The binder covers a mostly helical surface of the peptidase M22 glycoprotease from Campylobacterales, where nonpolar side chains lie between acidic residues and lysines.

Target sequence: MHDALVIALSSPILIGIYKDGVLVEEIREDGMSSDVLAEIFESLLKRYTFRTFIYAKGPGSFMGIKVTYLFLKTLSITLKIPLLATDAFFFNQNSPIKAVGKLYFVKNRTTIELEPIESPELIAFSLPENIDLKKFDSDTLPYYGIDAVG

Starting binder, a 70-residue minibinder: MSSAEKTAKFLYDLFKKSSLSKKSKERFLISVDGLYDLLKYIEENKIEEFDEKIEKITKKLEKVWKEIEN

Binder helix 1 lies against the target's Ala38, Leu45 and Phe71, helix 2 against its Met63, Val67 and Leu70, and helix 3 along its Lys66, Tyr69, Lys73 and Ile77. All structures and binding outcomes here are computational estimates, and none has been measured.

Each candidate alters the baseline, the best design so far, which is initially the starting binder. Residues belong to the binder unless assigned to the target.

## Candidate 1

In p.Phe28Pro/p.Ile42Leu/p.Glu62Asp, the original residues respectively contact target Thr74 and Thr78, contact target Met63, and hydrogen-bond to target Tyr69. If these changes are introduced, predicted binding weakens sharply. No reliable pose emerges. Proline may distort helix 2, and the shorter aspartate may fall short of the tyrosine.

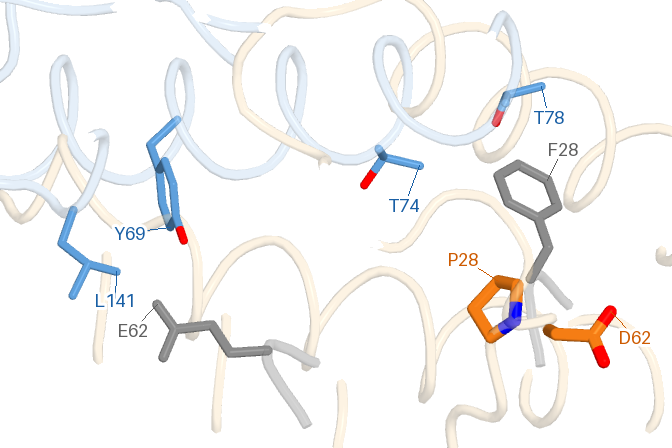
p.Phe28Pro/p.Glu62Asp overlaid on the earlier pose near target Tyr69, Thr74 and Thr78, with old side chains gray, new ones orange and target residues blue. Each close-up shows one of several predicted models, with close polar atoms joined by dashes; the text follows the consensus of the predictions, so the two can differ.

## Candidate 2

The changes p.Phe50Met/p.Thr58Met replace a loop residue resting on target Phe62 and a helix 3 hydrogen bond to target Lys66. Here computed binding falls steeply. Both methionines touch that lysine, but the hydrogen bond from Glu62 to target Tyr69 also disappears. Flexible nonpolar contacts may substitute poorly for these polar ones.

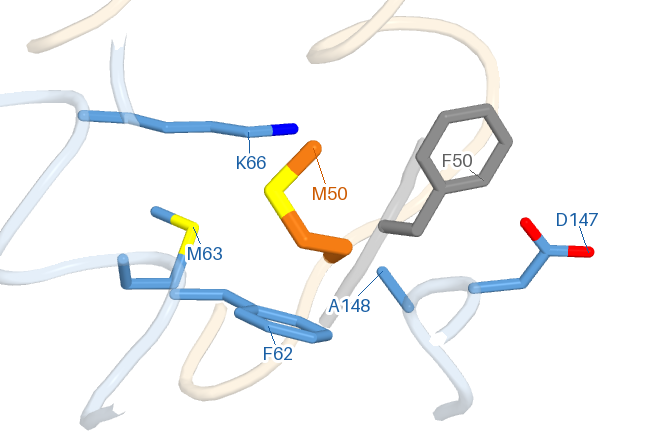
p.Phe50Met beside target Phe62, Lys66 and Ala148.

## Candidate 3

In p.Leu14Tyr/p.Glu49Leu, the helix 1 leucine lies against target Leu45, while the loop glutamate grazes target Phe62 and Met63. The variant is predicted to associate less readily than the baseline. Tyr14 adds target Leu75, Thr78 and Leu79, and Leu49 reaches target Val149 and Gly150. These added contacts do not explain the decline.

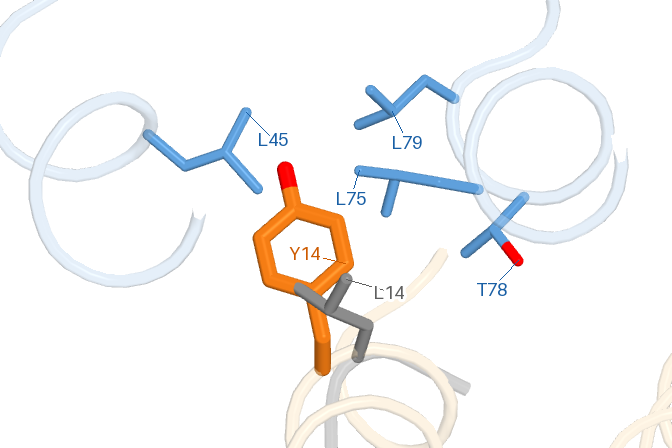
p.Leu14Tyr with target Leu45, Leu75, Thr78 and Leu79.

## Candidate 4

Next comes p.Phe10Arg/p.Leu20Ile/p.Glu43Asp. Phe10 fills a helix 1 site including target Phe41, Leu45, Phe71 and Leu75; Leu20 skims target Ile77 and Lys80; Glu43 sits near the like-charged target Asp35. Relative to the baseline, the modelled interaction is much weaker. Arg10 pairs with target Glu42 but abandons those hydrophobic partners, probably a poor exchange.

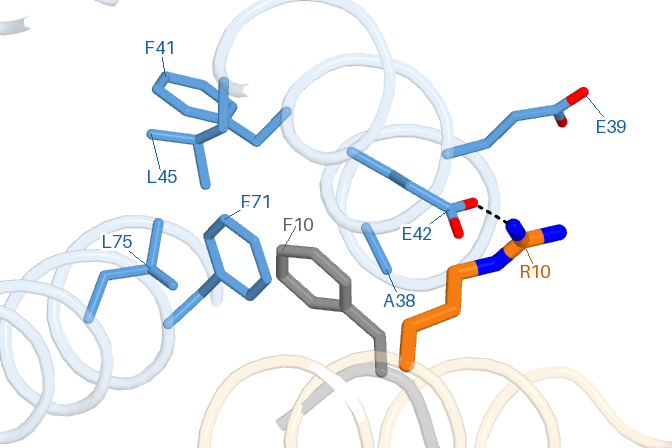
p.Phe10Arg among target Ala38, Glu39, Glu42 and Phe71.

## Candidate 5

The pair p.Phe28Gly/p.Glu48Ser removes the helix 2 ring touching target Thr74 and Thr78 and shortens a loop residue at the interface edge. It seems to help predicted binding and becomes the baseline. Gly28 makes no stable contact, but Phe15 now meets target Ile77 and Thr78, and Leu11 meets target Phe71. Removing the ring may let helix 1 settle closer, although neither change is tested alone.

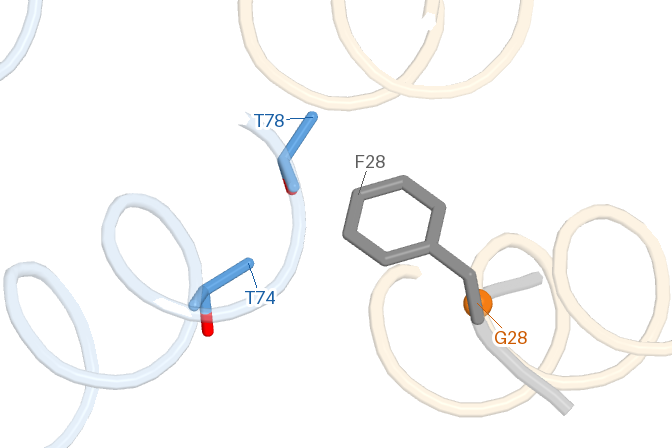
p.Phe28Gly opposite target Thr74 and Thr78.

## Candidate 6

In p.Phe10Leu/p.Ser18Tyr, the phenylalanine contacts target Ala38, Glu42, Leu45, Phe71 and Leu75, and the loop serine brushes target Thr78. With both introduced, binding is expected to weaken greatly. The complex has no dependable pose to inspect, though tyrosine might crowd the loop after helix 1.

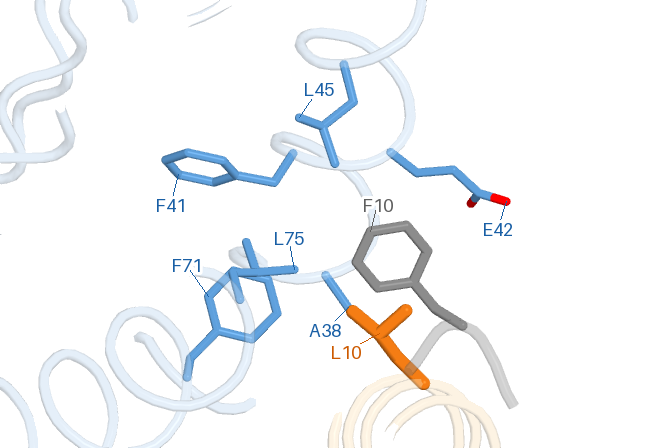
p.Phe10Leu near target Ala38, Leu45, Phe71 and Leu75.

## Candidate 7

The changes p.Tyr41Glu/p.Glu69Asp affect a helix 2 tyrosine without lasting target contact and a helix 3 glutamate that pairs with target Lys73 and touches target Ile77. Here predicted binding drops markedly. Neither new residue engages the target, and Glu62 loses its hydrogen bond. Aspartate keeps the charge but probably lacks the reach.

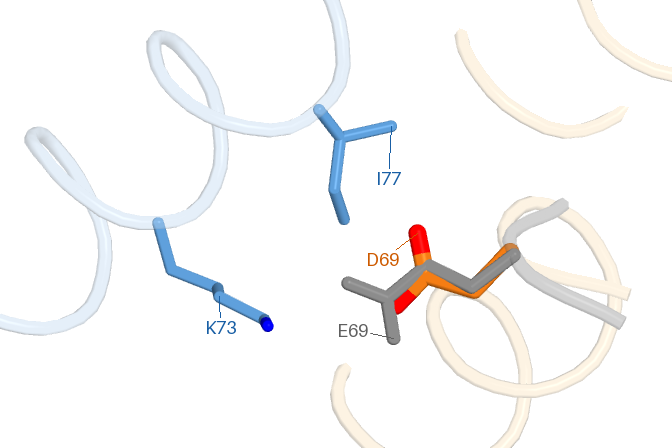
p.Glu69Asp beside target Lys73 and Ile77.

## Candidate 8

In p.Ser18Gly/p.Leu35Arg/p.Glu62Val, Ser18 borders target Thr78, Leu35 rests on target Leu70, and Glu62 hydrogen-bonds to target Tyr69. The modelled variant associates far less readily than the baseline. Its placement is uncertain. Arginine brings charge to a nonpolar contact and valine cannot make the hydrogen bond, so either could contribute.

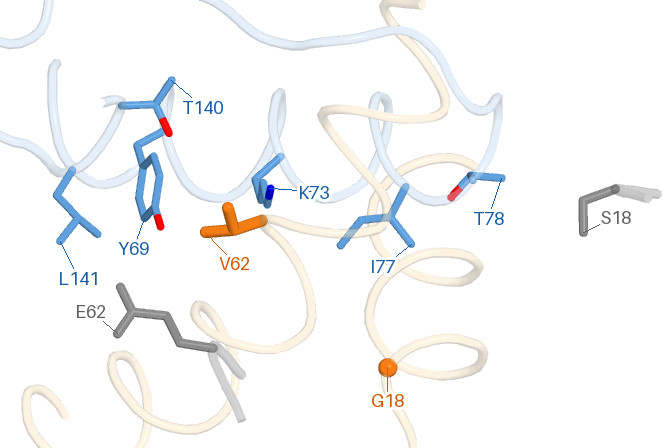
p.Glu62Val/p.Ser18Gly overlaid on the earlier pose near target Tyr69 and Thr78.

## Candidate 9

The set p.Phe15Asp/p.Glu49Asp/p.Leu61Val replaces the helix 1 ring covering target Thr74, Ile77 and Thr78, plus marginal contacts with target Phe62 and Met63 (Glu49) and Leu70 (Leu61). Against the baseline, the computed interaction is far weaker. Asp15 only grazes target Thr78, and Val61 loses contact. A small carboxylate probably cannot replace the ring's nonpolar cover.

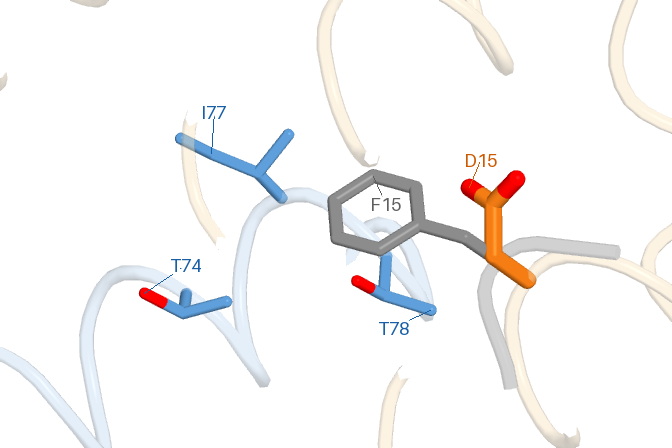
p.Phe15Asp facing target Thr74, Ile77 and Thr78.

## Candidate 10

In p.Phe10Ile/p.Leu14Met/p.Phe50Ile, Phe10 occupies the site around target Phe71, Leu14 lightly touches target Leu45 and its neighbors, and Phe50 contacts target Phe62 and Ala148. The combination seems to hurt predicted binding. Ile10 loses target Phe71, Met14 meets target Glu42 and Leu45, and Ile50 adds target Lys66 and Tyr144. Leu11 and Phe15 each lose a partner, suggesting that helix 1 sits less well.

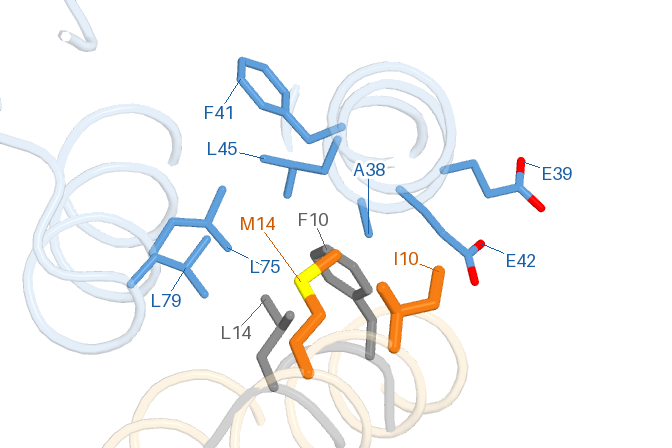
p.Phe10Ile/p.Leu14Met with target Ala38, Glu42 and Leu45.

## Candidate 11

The changes p.Ser3His/p.Phe15Leu/p.Glu69Tyr involve a hydrogen bond to target Asp35, the ring over target Ile77, and the salt bridge to target Lys73. If they are made, predicted binding weakens substantially. His3 bonds to the aspartate's backbone, Leu15 retains only target Thr78, and Tyr69 only target Ile77. Reduced cover and the missing charge pair are plausible causes.

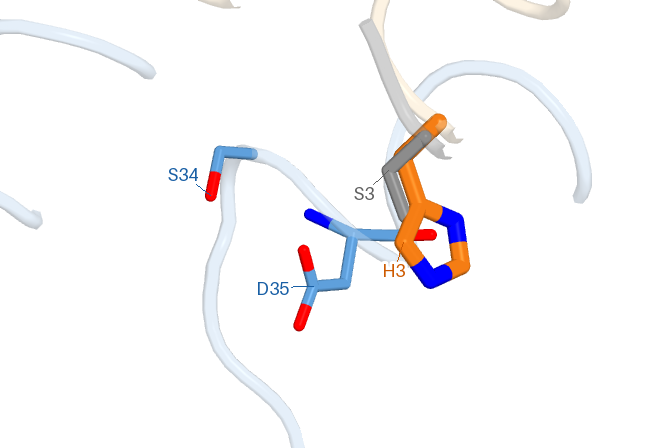
p.Ser3His next to target Ser34 and Asp35.

## Candidate 12

In p.Ser19Gln/p.Leu35Ile/p.Phe50Leu, the loop serine skims target Lys80, Leu35 contacts target Leu70, and Phe50 contacts target Phe62 and Ala148. Here modelled binding is much lower. Gln19 stays marginal, Leu50 trades target Ala148 for Ile146, and Ile35 scarcely reaches target Leu70. Branching nearer the backbone may spoil the fit at position 35.

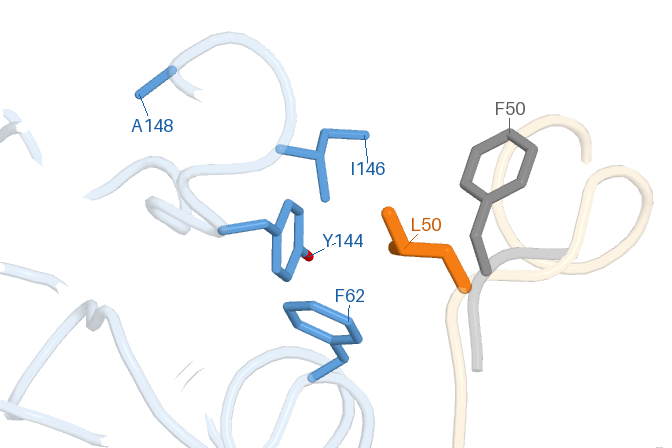
p.Phe50Leu among target Phe62, Ile146 and Ala148.

## Candidate 13

The set p.Ser19Tyr/p.Glu49Tyr/p.Glu55Leu alters two peripheral loop residues, near target Lys80 and Met63 respectively, and the helix 3 salt bridge to target Lys66. This variant is expected to associate much less readily than the baseline. Both tyrosines remain peripheral, Leu55 makes no stable contact, and Thr58 loses its hydrogen bond. Leaving the lysine without these partners is probably costly.

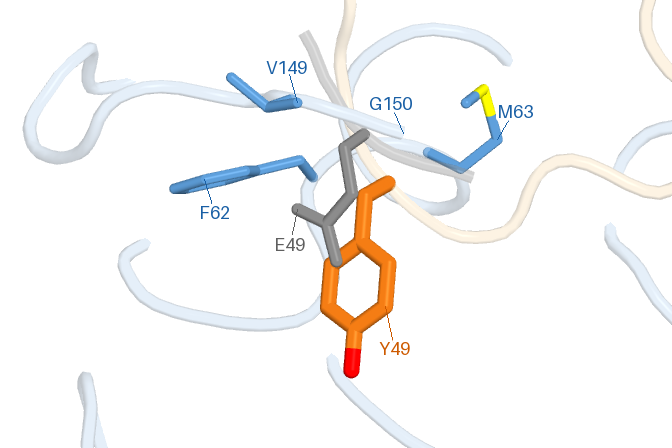
p.Glu49Tyr near target Phe62, Met63 and Val149.

## Candidate 14

In p.Phe10Leu/p.Ser18Lys, the ring again spans target Ala38 to Leu75, and the serine borders target Thr78. Relative to the baseline, the predicted interaction is far weaker. Leu10 keeps target Ala38, Glu42 and Phe71, while Lys18 reaches target Leu79. Ser3, Thr7 and Leu11 lose packing, but the pair does not reveal which change is responsible.

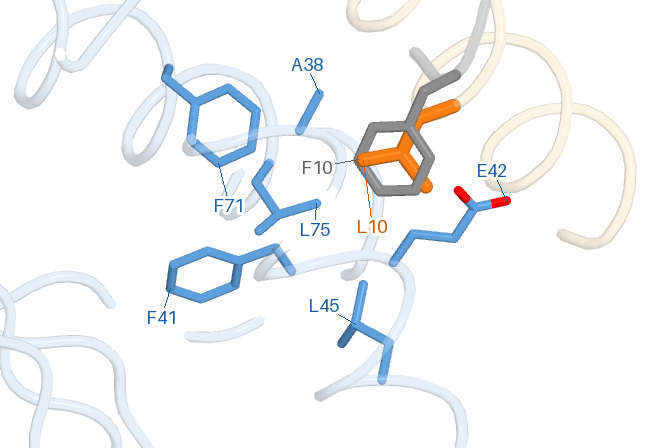
p.Phe10Leu with target Ala38, Glu42 and Phe71.

## Candidate 15

The changes p.Lys6Tyr/p.Leu11Phe/p.Leu14Phe all lie in helix 1, where Lys6 currently lacks a stable partner, Leu11 contacts target Phe71 and Thr74, and Leu14 makes only light contacts. They seem to hurt computed binding badly. Tyr6 hydrogen-bonds to target Glu42, Phe11 adds target Leu75, and Phe14 meets target Thr78 and Leu79. Phe15 loses target Ile77, so the added bulk may displace the helix.

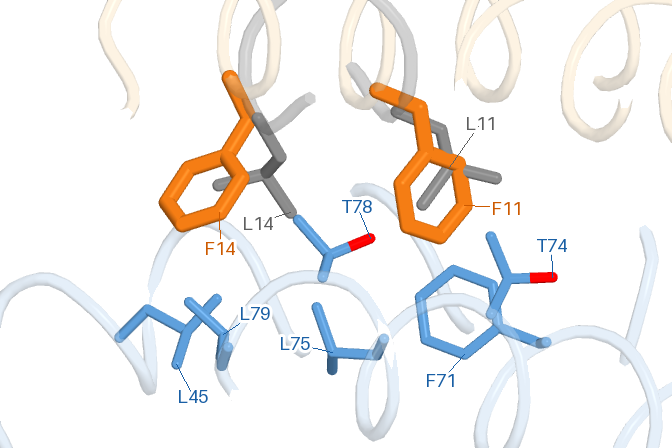
p.Leu11Phe/p.Leu14Phe against target Phe71, Leu75, Thr78 and Leu79.

## Candidate 16

In p.Lys6Asp/p.Ile42Met/p.Ile68Phe, Lys6 is unpaired, Ile42 touches target Met63, and Ile68 in helix 3 touches target Ile77. If these are introduced, expected binding weakens severely. Asp6 stays unpaired and Met42 adds target Val67, but Phe68, Phe15 and Glu69 all lose target Ile77. The new ring may disrupt that cluster.

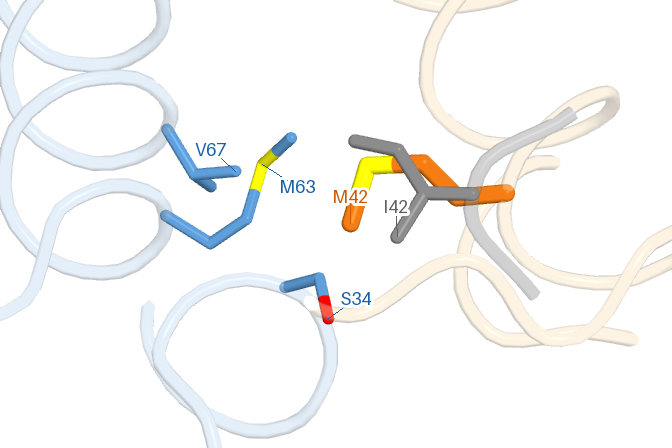
p.Ile42Met beside target Met63 and Val67.

## Candidate 17

The pair p.Leu11Ile/p.Phe50Leu modifies contacts with target Phe71 and Thr74 (Leu11) and target Phe62 and Ala148 (Phe50). Here predicted binding falls considerably. Ile11 keeps only the threonine, and Leu50 exchanges the alanine for target Tyr144. Phe15 and Leu35 also lose target Ile77 and Leu70, suggesting that even conservative changes can disturb packing.

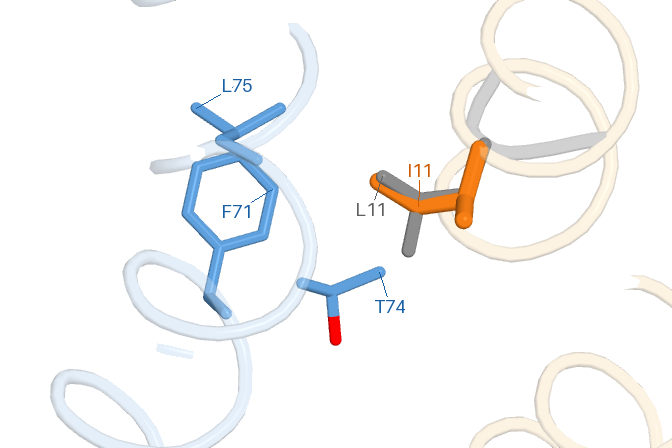
p.Leu11Ile with target Phe71, Thr74 and Leu75.

## Candidate 18

In p.Ser3Gly/p.Phe10Leu/p.Glu49Gly, Ser3 hydrogen-bonds to target Asp35, Phe10 fills the site around target Phe71, and Glu49 grazes target Phe62 and Met63. The variant is predicted to associate more readily than the baseline, which it replaces. Both glycines are marginal, and Leu10 contacts target Ala38, Glu42 and Phe71. Glu43 no longer sits near target Asp35, possibly easing repulsion, although candidates 12 and 16 share that feature. Since Leu10 is accommodated here, the Ser18 changes become the likelier liabilities in candidates 6 and 14.

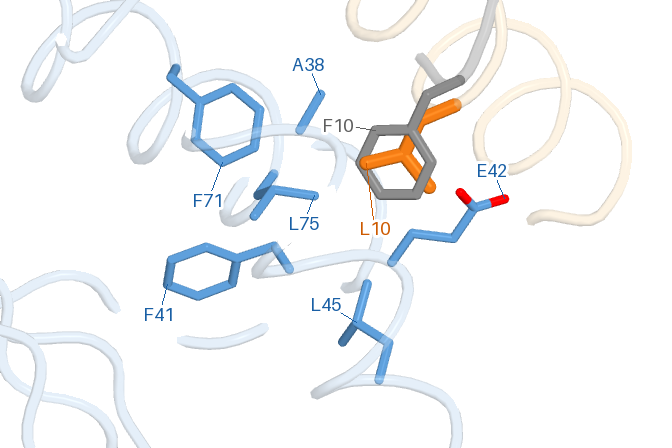
p.Phe10Leu amid target Ala38, Glu42, Leu45 and Phe71.

## Candidate 19

In p.Leu14Phe/p.Ser31Thr/p.Thr58Ser, Leu14 now rests on target Thr78 and Leu79, Ser31 in helix 2 skims target Thr74, and Thr58 skims target Lys66 and Leu70. Compared with the baseline, the modelled interaction is much weaker. No trustworthy pose is found, though crowding at position 14 would fit the earlier enlargements there.

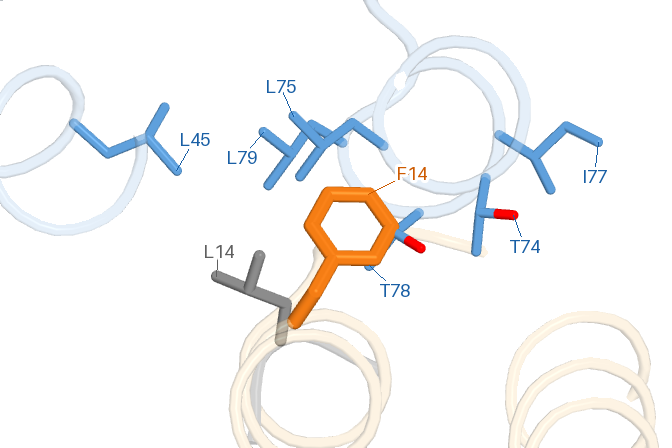
p.Leu14Phe overlaid on the earlier pose near target Leu75, Thr78 and Leu79.

## The final design and the target's preferences

Candidate 18 is the best overall, carrying p.Ser3Gly/p.Phe10Leu/p.Phe28Gly/p.Glu48Ser/p.Glu49Gly. Its interface is modelled with confidence, and its predicted binding is far better than the starting binder's.

Final sequence: MSGAEKTAKLLYDLFKKSSLSKKSKERGLISVDGLYDLLKYIEENKISGFDEKIEKITKKLEKVWKEIEN

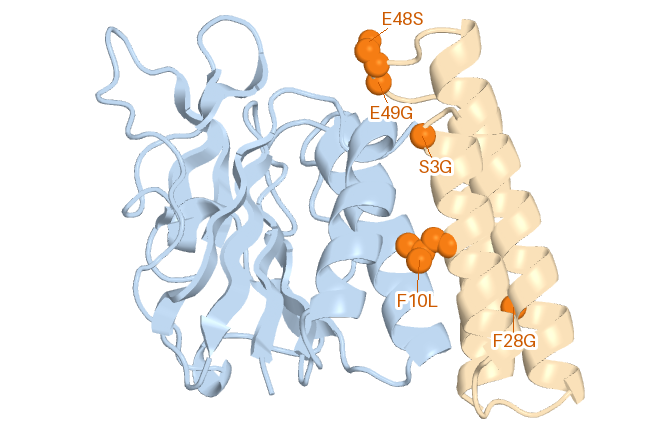
The final complex, with the target pale blue, the binder pale orange and side chains differing from the start as orange spheres.

Because changes always come in groups, preferences at single positions are inferences. The predictions favor a closely fitted hydrophobic face on helix 1: leucine or phenylalanine at 10 against target Phe71, leucines at 11 and 14 along target Thr74, Leu75, Thr78 and Leu79, and Phe15 over target Ile77. Leu35 and Leu38 cover target Leu70, Ile42 meets target Met63, and Trp65 and Ile68 join Phe15 around target Ile77. Position 50 does best as phenylalanine.

The favored polar contacts use long side chains: Glu55, Glu62 and Glu69 reach target Lys66, Tyr69 and Lys73 respectively, and Lys6 pairs with target Glu39. Small residues are accommodated at 3, 28, 48 and 49.

The predictions argue against charge at hydrophobic positions 10, 15 and 35, proline in helix 2, shortening or neutralizing the three glutamates, replacing Ser18, and adding bulk at 11, 14 or 68 merely to make more contact.